The starting design is a 119-residue nanobody modelled against a bacterial DUF302 domain-containing protein, where it lies along a helix and reaches over to a neighbouring strand.

Target sequence: MSQTDPAYGYTTHLPGIPFAEARTRVTDALKAQGFGVLTEIDVTATLKAKLDKDFRQYVILGACNPALAFKALSAELGIGLMLPCNVCVWEEEGGSVVSIVKPSAMFQVVQSEALDEVMRDADARLQQALTQVAAR

Starting binder sequence: QLQLVESGGGLVQPGGSLRLSCEASGSGFSIQNMAWYRQAPGKQRELVAWIGTIGIAGYADSVKGRFTISRDNAKNTVYLQMNSLRPEDTAIYYCAALAGKEDFYDLHWGKGTPVTVSS

A model of the two together, with the target as the first chain:
């Protein structure tokens, strides 16, 4: 897979792991860190339905840790424009890819000290979710 | 490639303590979360503890209150203080690090250090 992917995500490759398994792994790993999947966009089905275009298996999951979200929204109502944390899973030749948004990329735009601790906590937990996905 | 070298394993009596260390080395890597996993004979490898770059940490329920993970970012080293050891803690302990080069992140593993807790 290309190493030129944008710098705003933590991305890992899962050789030999089918899309459905990769999706289950990331959902379980997110749950272990307190992130529930609140939204889901099946990009593959949407592109087929709307444009009659075939596309690799690709899903966008909106992950939310309610305690962290409450703290963030309590500090700044407008932060909802940057929520939930997007997690992408897509198939590639020989395996799957998982990519999780870096909270630091979101909060770089906002520049709020009140949100700094929430961002750091979310970042550590999302990295741990990626670690669990990569571990098997 | 990033190299992870564990040390500090050994034989210890139940109720005893050990301190594991793991040093990561390799140029060009941005080291993120570090963790300890363990694998007992005939069992699946399991997470023991993890720690982020700023000290946010998590533990498996089976070790909470007995084990403490810490790290020294200047040395790229993670530690596991294991107190009140039990025979069921017997396993090979593996250091792991999530590390990025460019924008691609992989989980890197050490070779493991054996810990035996027996009376």
């Amino acid at each position: 897979m290309s190493q030129t992917d944008p710098a705003y995500g933590y991305t890992t490759h899962l050789p030999g792991i089918p899309f459905a398994e990769a999706r289950t792994r990331v959902t379980d790993a997110l749950k272990a860190q307190g992130f529930g999947v609140l939204t889901e966009i099946d990009v593959t089905a949407t592109l087929k339905a709307k444009l009659d275009k075939d596309f690799r298996q690709y899903v966008i999951l909106g992950a939310c840790n309610p305690a962290l979200a409450f703290k963030a929204l309590s500090a700044e109502l407008g932060i909802g424009l940057m929520l939930p944390c997007n997690v992408c899973v897509w198939e590639e030749e020989g395996g799957s890819v998982v990519s999780i948004v870096k909270p630091s990329a979101m909060f770089q735009v906002v520049q709020s000290e009140a949100l700094d601790e929430v961002m750091r906590d979310a970042d550590a937990r999302l990295q741990q979710a990626l670690t669990q996905v990569a571990a098997r | 490639q990033l190299q992870l070298v564990e040390s500090g394993g050994g034989l210890v009596q139940p109720g005893g303590s050990l301190r594991l260390s793991c040093e990561a080395s390799g140029s060009g890597f941005s080291i993120q979360n570090m963790a300890w996993y363990r694998q007992a004979p005939g069992k699946q490898r399991e997470l023991v503890a993890w720690i982020g770059t700023i000290g946010i940490a998590g533990y498996a329920d089976s070790v909470k209150g007995r084990f403490t993970i810490s790290r020294d970012n200047a040395k790229n080293t993670v530690y596991l203080q294991m107190n009140s050891l039990r025979p069921e803690d017997t396993a090979i302990y593996y250091c792991a690090a999530l590390a990025g080069k460019e924008d691609f992140y992989d989980l890197h593993w050490g070779k493991g250090t054996p810990v035996t807790v027996s009376s």

Numbering is sequential along each chain, with no antibody scheme. On the target helix, binder Gln32 and Asn33 in CDR1 meet Gln127, while Trp50, Ile54 and Ile56 in CDR2 cover the stretch from Arg120 to Gln128. Binder Leu98 and Leu107 in CDR3, with framework residues Tyr37 and Trp109, continue along the helix to Ala135. Binder Tyr105, also in CDR3, pairs with the target strand at Thr11. None of these binders has been made or tested, so all structures and binding effects are predictions.

Problem: Tyr105Val replaces a binder residue that rests against target Tyr10 and Lys102, hydrogen-bonds to Lys102, and uses its backbone to bond with Thr11 and Thr12. Is this variant predicted to be a poorer binder than the starting design?

Solution: Yes, it is predicted to be far poorer, and the start remains the current lead. No reliable bound structure emerges. A short, branched valine probably cannot fill the space that the aromatic ring occupies.

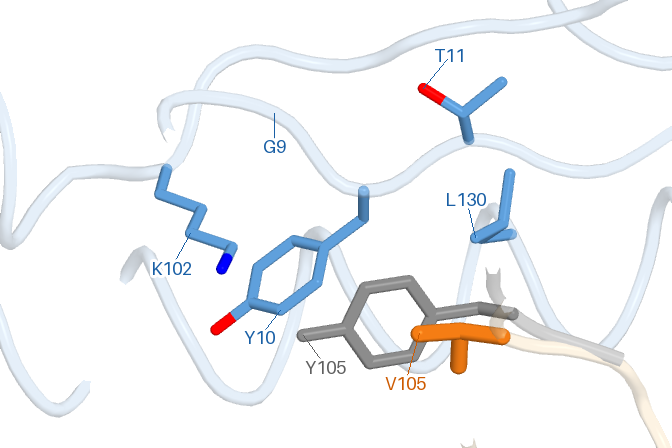
Tyr105Val is laid onto the earlier pose, with the old side chain gray, the new one orange, and target residues including Tyr10, Thr11 and Lys102 blue. Here and below, any dashes link polar atoms that lie close in one sampled model; the text counts only contacts that most of the models share.

Problem: Binder Gln32 touches target Gln127 and forms a hydrogen bond with it. Does Gln32Glu strengthen the binder's modelled hold on the target?

Solution: Yes, predicted binding strengthens, and this variant becomes the current lead. Glutamate, similar in shape but negatively charged, still touches Gln127, although the hydrogen bond is absent in this model. The contacts do not explain the gain.

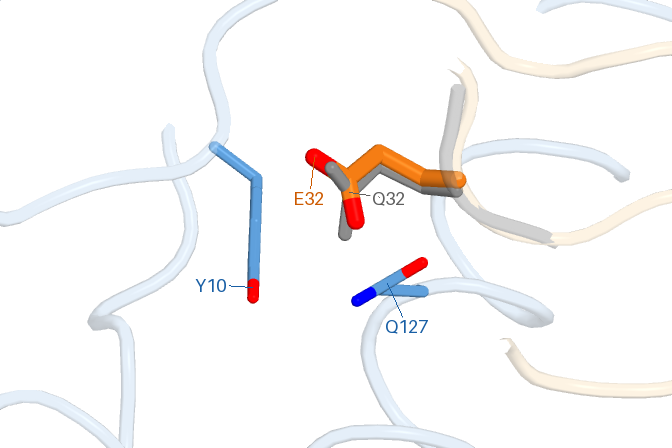
Gln32Glu is shown with target Tyr10 and Gln127.

Problem: Binder Asp103, in CDR3, sits against Ala7 in a loop near the target's N-terminus. Is the Asp103Trp variant likely to gain or lose affinity?

Solution: Likely neither; computed affinity holds, and the mutation is not kept. Tryptophan contacts target Asp5 instead of Ala7, and binder Phe104 picks up target Thr11. The extra bulk seems to rearrange the contacts without improving them.

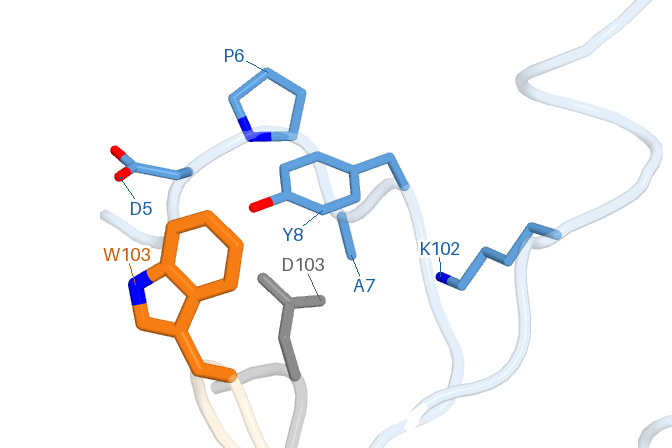
Asp103Trp appears beside target Asp5, Pro6 and Ala7.

Problem: Suppose the current lead acquires Tyr105Leu, replacing the ring that lies against target Tyr10 and Lys102. Which direction would predicted binding move?

Solution: Downward in the prediction, so tyrosine stays. Leucine keeps the Tyr10 contact but loses Lys102 and the backbone hydrogen bonds to target Thr11 and Thr12. Binder Phe104 now touches target Asp5, suggesting that CDR3 shifts out of its pairing with the strand.

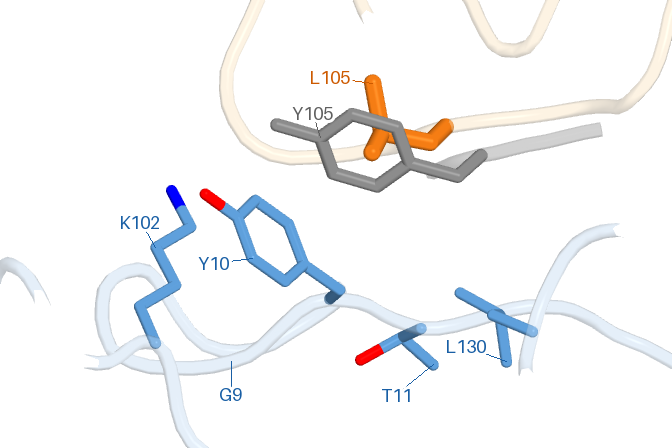
Tyr105Leu is shown among target Tyr10, Thr11 and Lys102.

Problem: Binder Asn33 hydrogen-bonds through its side chain to the backbone of target Ala124, and through its own backbone to Gln127, which it also rests against. Is the Asn33Gly variant expected to be a poorer binder than the current lead?

Solution: Yes, a much poorer one by prediction, and it is set aside. The binder cannot be placed with confidence. Glycine has no side chain to bond with Ala124, so a likely anchor to the helix disappears.

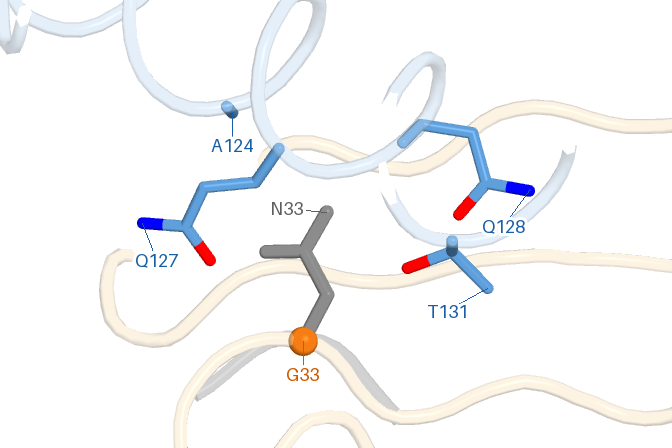
Asn33Gly is laid onto the earlier pose beside target Ala124 and Gln127.

Problem: Asn33Ala puts a methyl group where the binder's asparagine meets target Ala124 and Gln127. Does it strengthen the modelled hold on the target?

Solution: No, predicted binding gets far weaker, and Asn33 stays. Again there is no dependable bound arrangement. Alanine is less flexible than glycine yet also fares badly, which points to the missing amide as the shared cause.

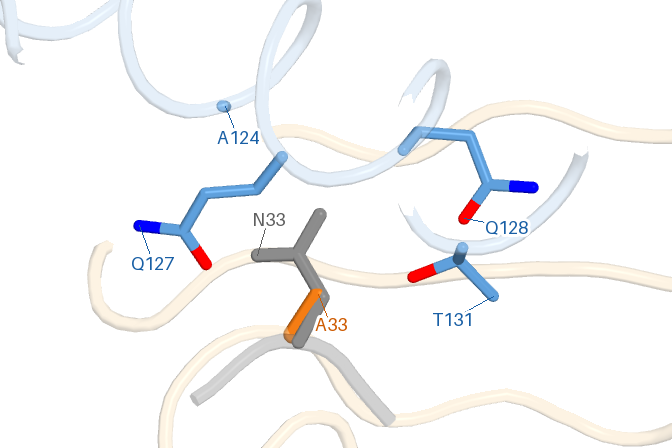
Asn33Ala is shown with target Ala124, Gln127 and Gln128.

Problem: Asn33Leu places a similarly sized, nonpolar side chain at the binder position that bonds to target Ala124 and Gln127. Is this variant likely to gain or lose affinity?

Solution: It is predicted to lose a great deal and is dropped. Its position on the target is uncertain. Size alone appears insufficient, since a leucine side chain cannot donate a hydrogen bond.

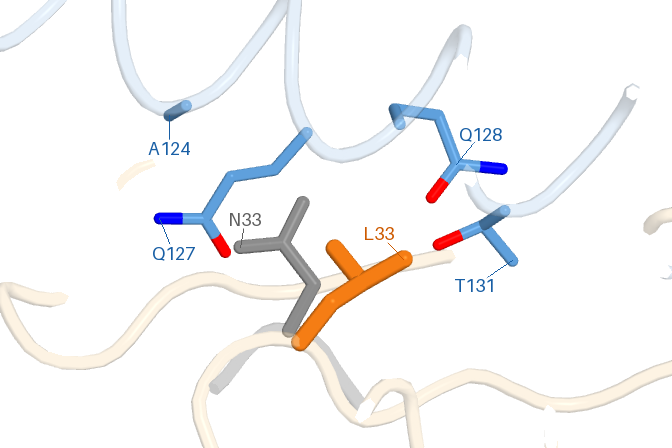
Asn33Leu is laid onto the earlier pose near target Ala124 and Gln127.

Problem: Binder Tyr105 engages target Tyr10, Thr11, Thr12 and Lys102. If the current lead acquires Tyr105Ile, which way would computed binding move?

Solution: Predicted binding moves downward, and the current lead stands. Isoleucine touches Tyr10 and Thr11 but makes none of the tyrosine's hydrogen bonds. Binder Asp103 trades target Ala7 for Thr4, binder Phe104 leaves target His13, and binder Tyr37 loses a hydrogen bond to target Gln132. The disturbance seems to spread through CDR3 and beyond.

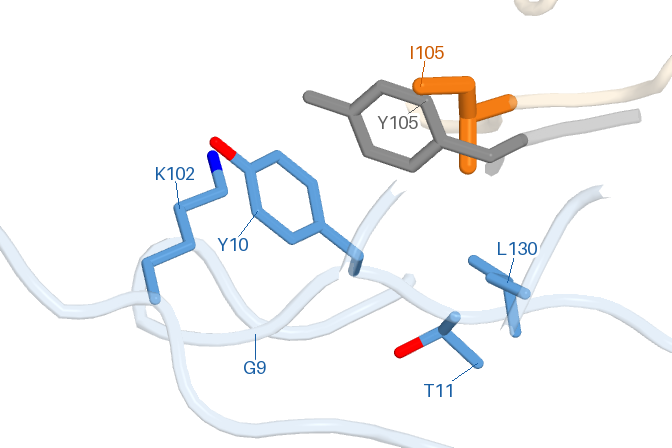
Tyr105Ile appears with target Tyr10, Thr11 and Lys102.

Problem: Tyr105Val, now alongside binder Glu32, removes the ring that meets target Tyr10 and Lys102. Is this variant predicted to be a poorer binder than the current lead?

Solution: Yes, far poorer in the calculation, and it is discarded. As before, no trustworthy complex results. Glu32 apparently cannot compensate for so short a side chain at the strand.

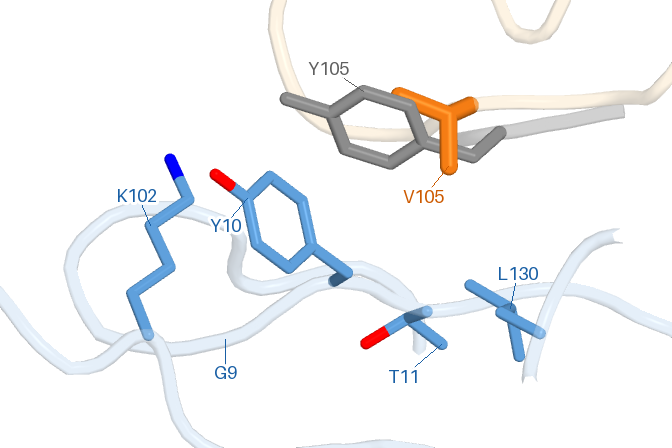
Tyr105Val is shown near target Tyr10, Lys102 and Leu130.

Problem: Asp103Asn turns the binder acid that touches target Ala7 into a neutral amide. Does it strengthen the binder's modelled grip?

Solution: Yes, predicted binding strengthens greatly, making Gln32Glu + Asp103Asn the current lead. Asparagine lies along target Asp5, Pro6 and Ala7. Removing a negative charge may ease the approach to Asp5. Neutral tryptophan brings no gain here, so a compact, polar shape probably matters too.

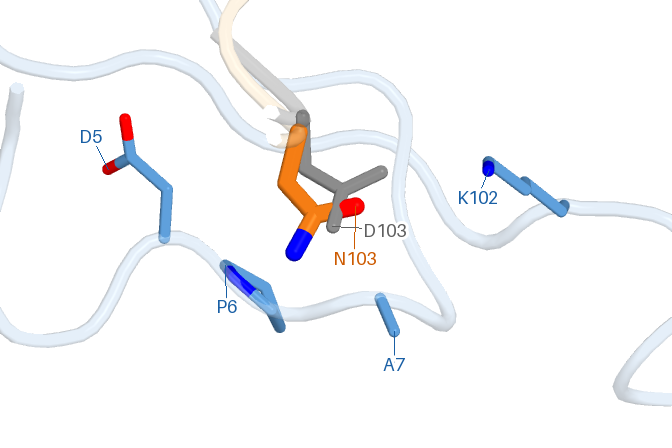
Asp103Asn is shown beside target Asp5, Pro6 and Ala7.

Problem: Tyr105Trp enlarges the binder ring that contacts target Tyr10 and hydrogen-bonds to Lys102. Is the variant likely to gain or lose affinity?

Solution: A large loss is predicted, so it is not kept. Tryptophan touches target Tyr10 and Thr11 and preserves the backbone bonds, but gives up Lys102. Binder Asn103 gains a bond to the target Asp5 backbone. However, binder Tyr37 loses target Thr131 and Gln132, and binder Glu32 comes near the like-charged target Asp123. The larger ring may disturb how the whole binder sits.

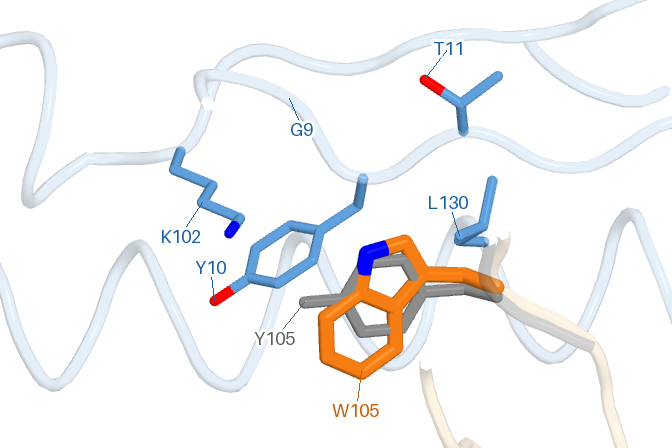
Tyr105Trp appears among target Tyr10, Thr11 and Lys102.

Problem: Binder Leu98 nestles against Gln127 and Leu130 on the target helix. If the current lead acquires Leu98Lys, which direction would modelled binding move?

Solution: Sharply downward by prediction, so leucine stays. The variant has no well-defined placement on the target. Burying a charged amine beside hydrophobic Leu130 would plausibly be costly.

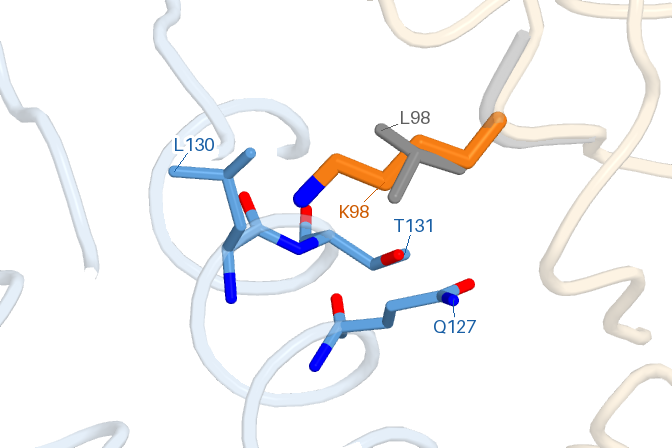
Leu98Lys is laid onto the earlier pose with target Gln127, Leu130 and Thr131.

Problem: Binder Phe104, in CDR3, contacts target Met1, Thr12 and His13. Is the Phe104Thr variant expected to be a poorer binder than the current lead?

Solution: No, it is predicted to be a better binder, and Gln32Glu + Asp103Asn + Phe104Thr becomes the current lead. Threonine gives up the ring's contacts and hydrogen-bonds to target Asp5, while binder Asn103 bonds to the backbone of that same residue. These polar links may outweigh the lost packing and the separation of binder Tyr37 from target Thr131 and Gln132.

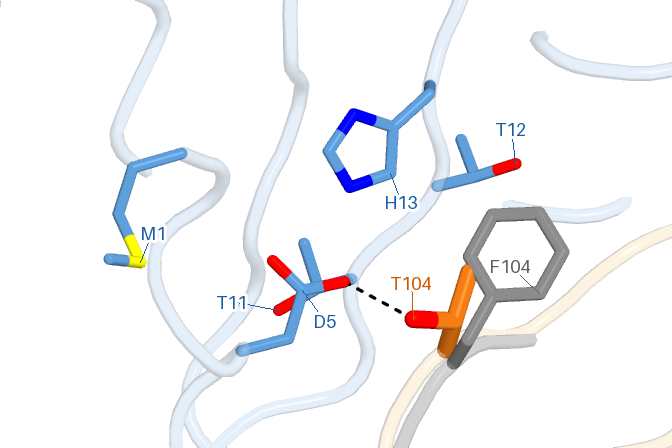
Phe104Thr is shown with target Met1, Asp5, Thr12 and His13.

Problem: In the current lead, binder Tyr105 still engages target Tyr10, Thr11, Thr12 and Lys102. Does Tyr105Ile strengthen the modelled hold on the target?

Solution: No, predicted binding stays roughly where it was, and tyrosine is retained. Isoleucine touches Tyr10 and Thr11 and loses Lys102, but this time keeps the backbone bonds. Binder Tyr37 regains target Thr131 and Gln132, while binder Glu32 loses a bond to target Gln127 and binder Leu98 leaves target Leu130. Asn103 and Thr104 may steady CDR3 enough to tolerate isoleucine, though neither can be credited alone.

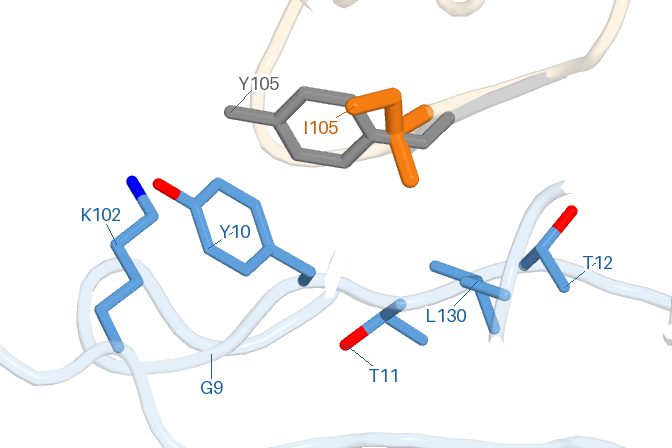
Tyr105Ile appears beside target Tyr10, Thr11, Thr12 and Lys102.

Problem: Asn33His puts a polar ring in place of the binder amide that bonds to the target Ala124 backbone beside Gln127. Is this variant likely to gain or lose affinity?

Solution: It is expected to lose affinity and is set aside. Histidine contacts target Gln127, Gln128 and Thr131 and hydrogen-bonds to Gln128. Binder Tyr37 recovers target Thr131 and Gln132, but binder Glu32 no longer packs against Gln127. The new bond seems a poor substitute for those asparagine makes.

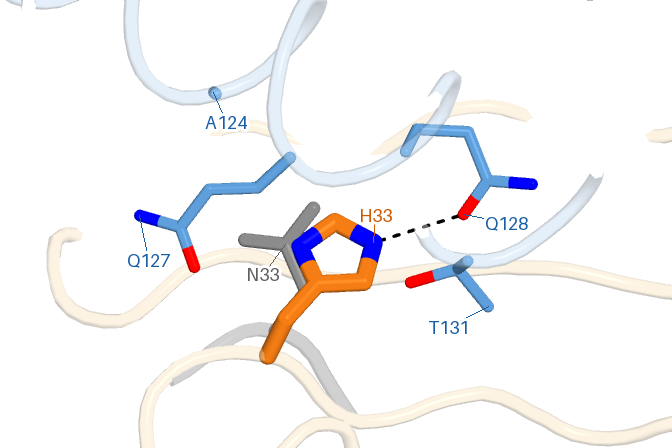
Asn33His is shown with target Ala124, Gln127, Gln128 and Thr131.

Problem: Binder Asn103 lies along target Asp5, Pro6 and Ala7 and bonds to the Asp5 backbone. If the current lead acquires Asn103Ile, which way would computed binding move?

Solution: Downward in the prediction, so asparagine stays. Isoleucine touches Asp5 and Ala7 but loses Pro6 and the hydrogen bond, although binder Tyr37 regains target Thr131 and Gln132. This target loop appears to prefer a small amide to hydrophobic bulk.

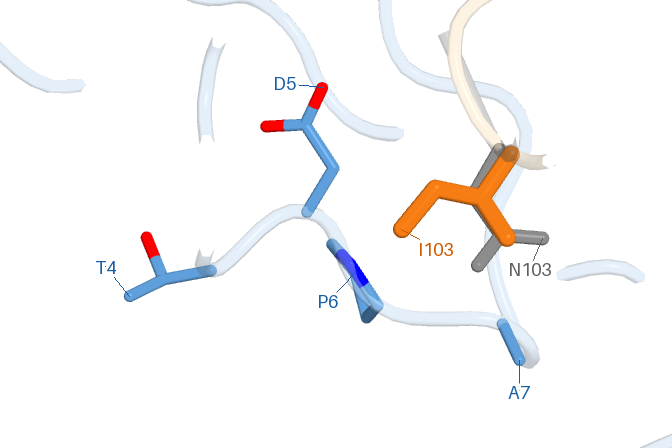
Asn103Ile appears near target Asp5, Pro6 and Ala7.

Problem: Asn33Tyr brings a large aromatic side chain to the binder position that bonds with target Ala124 and Gln127. Is the variant predicted to be a poorer binder than the current lead?

Solution: Yes, it is predicted to be far poorer and is not kept. Like histidine, tyrosine contacts target Gln127, Gln128 and Thr131 and bonds to Gln128 instead of Ala124. Binder Trp50 also loses target Arg125. Crowding against the helix may compound the loss of asparagine's bonds.

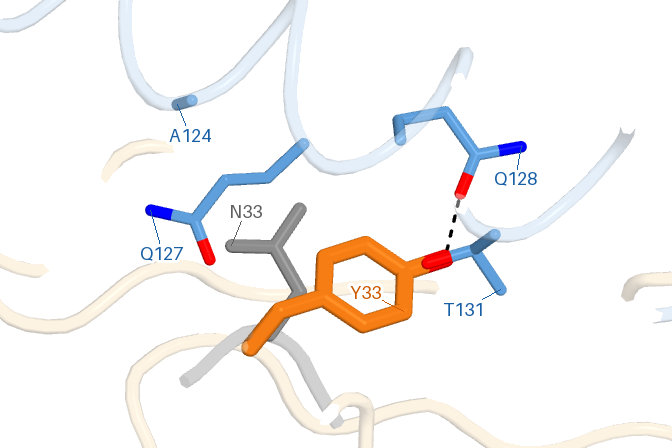
Asn33Tyr is shown among target Ala124, Gln127, Gln128 and Thr131.

The best design overall is Gln32Glu + Asp103Asn + Phe104Thr. It is predicted to bind far better than the start, and its interface is modelled with confidence.

Final binder sequence: QLQLVESGGGLVQPGGSLRLSCEASGSGFSIENMAWYRQAPGKQRELVAWIGTIGIAGYADSVKGRFTISRDNAKNTVYLQMNSLRPEDTAIYYCAALAGKENTYDLHWGKGTPVTVSS

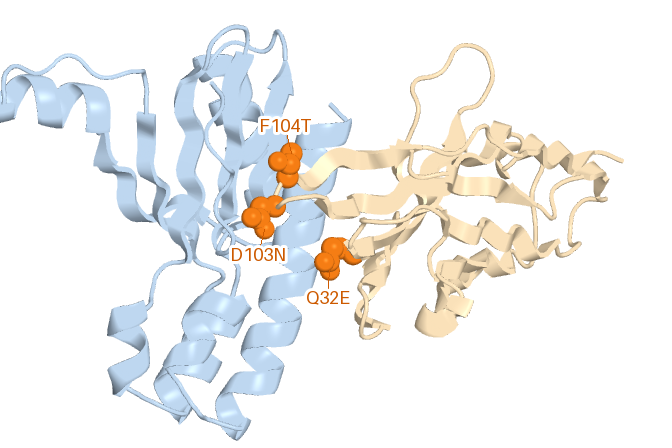
The whole final complex shows the target in pale blue and the binder in pale orange, with Glu32, Asn103 and Thr104 as orange spheres.

The predictions favor a binder that holds the target's helix, strand and N-terminal loop together. At the helix, they favor asparagine at binder position 33, bonded to the target Ala124 backbone, with glutamate at 32 and hydrophobic leucine at 98. Binder Trp50, Ile54, Ile56, Leu107 and Trp109 supply further packing, though no variant tests them. At the strand, tyrosine at binder position 105 is the most dependable choice, combining backbone pairing with a bond to target Lys102; isoleucine matches it only with Asn103 and Thr104 present. At the loop, those small, neutral, polar side chains suit target Asp5.

The predictions argue against replacing binder Asn33 with anything smaller, nonpolar or bulkier, and against lysine at 98 or valine, leucine or tryptophan at 105. They also disfavor an acid at 103 and hydrophobic bulk at 103 or 104, where compact hydrogen-bond donors do better.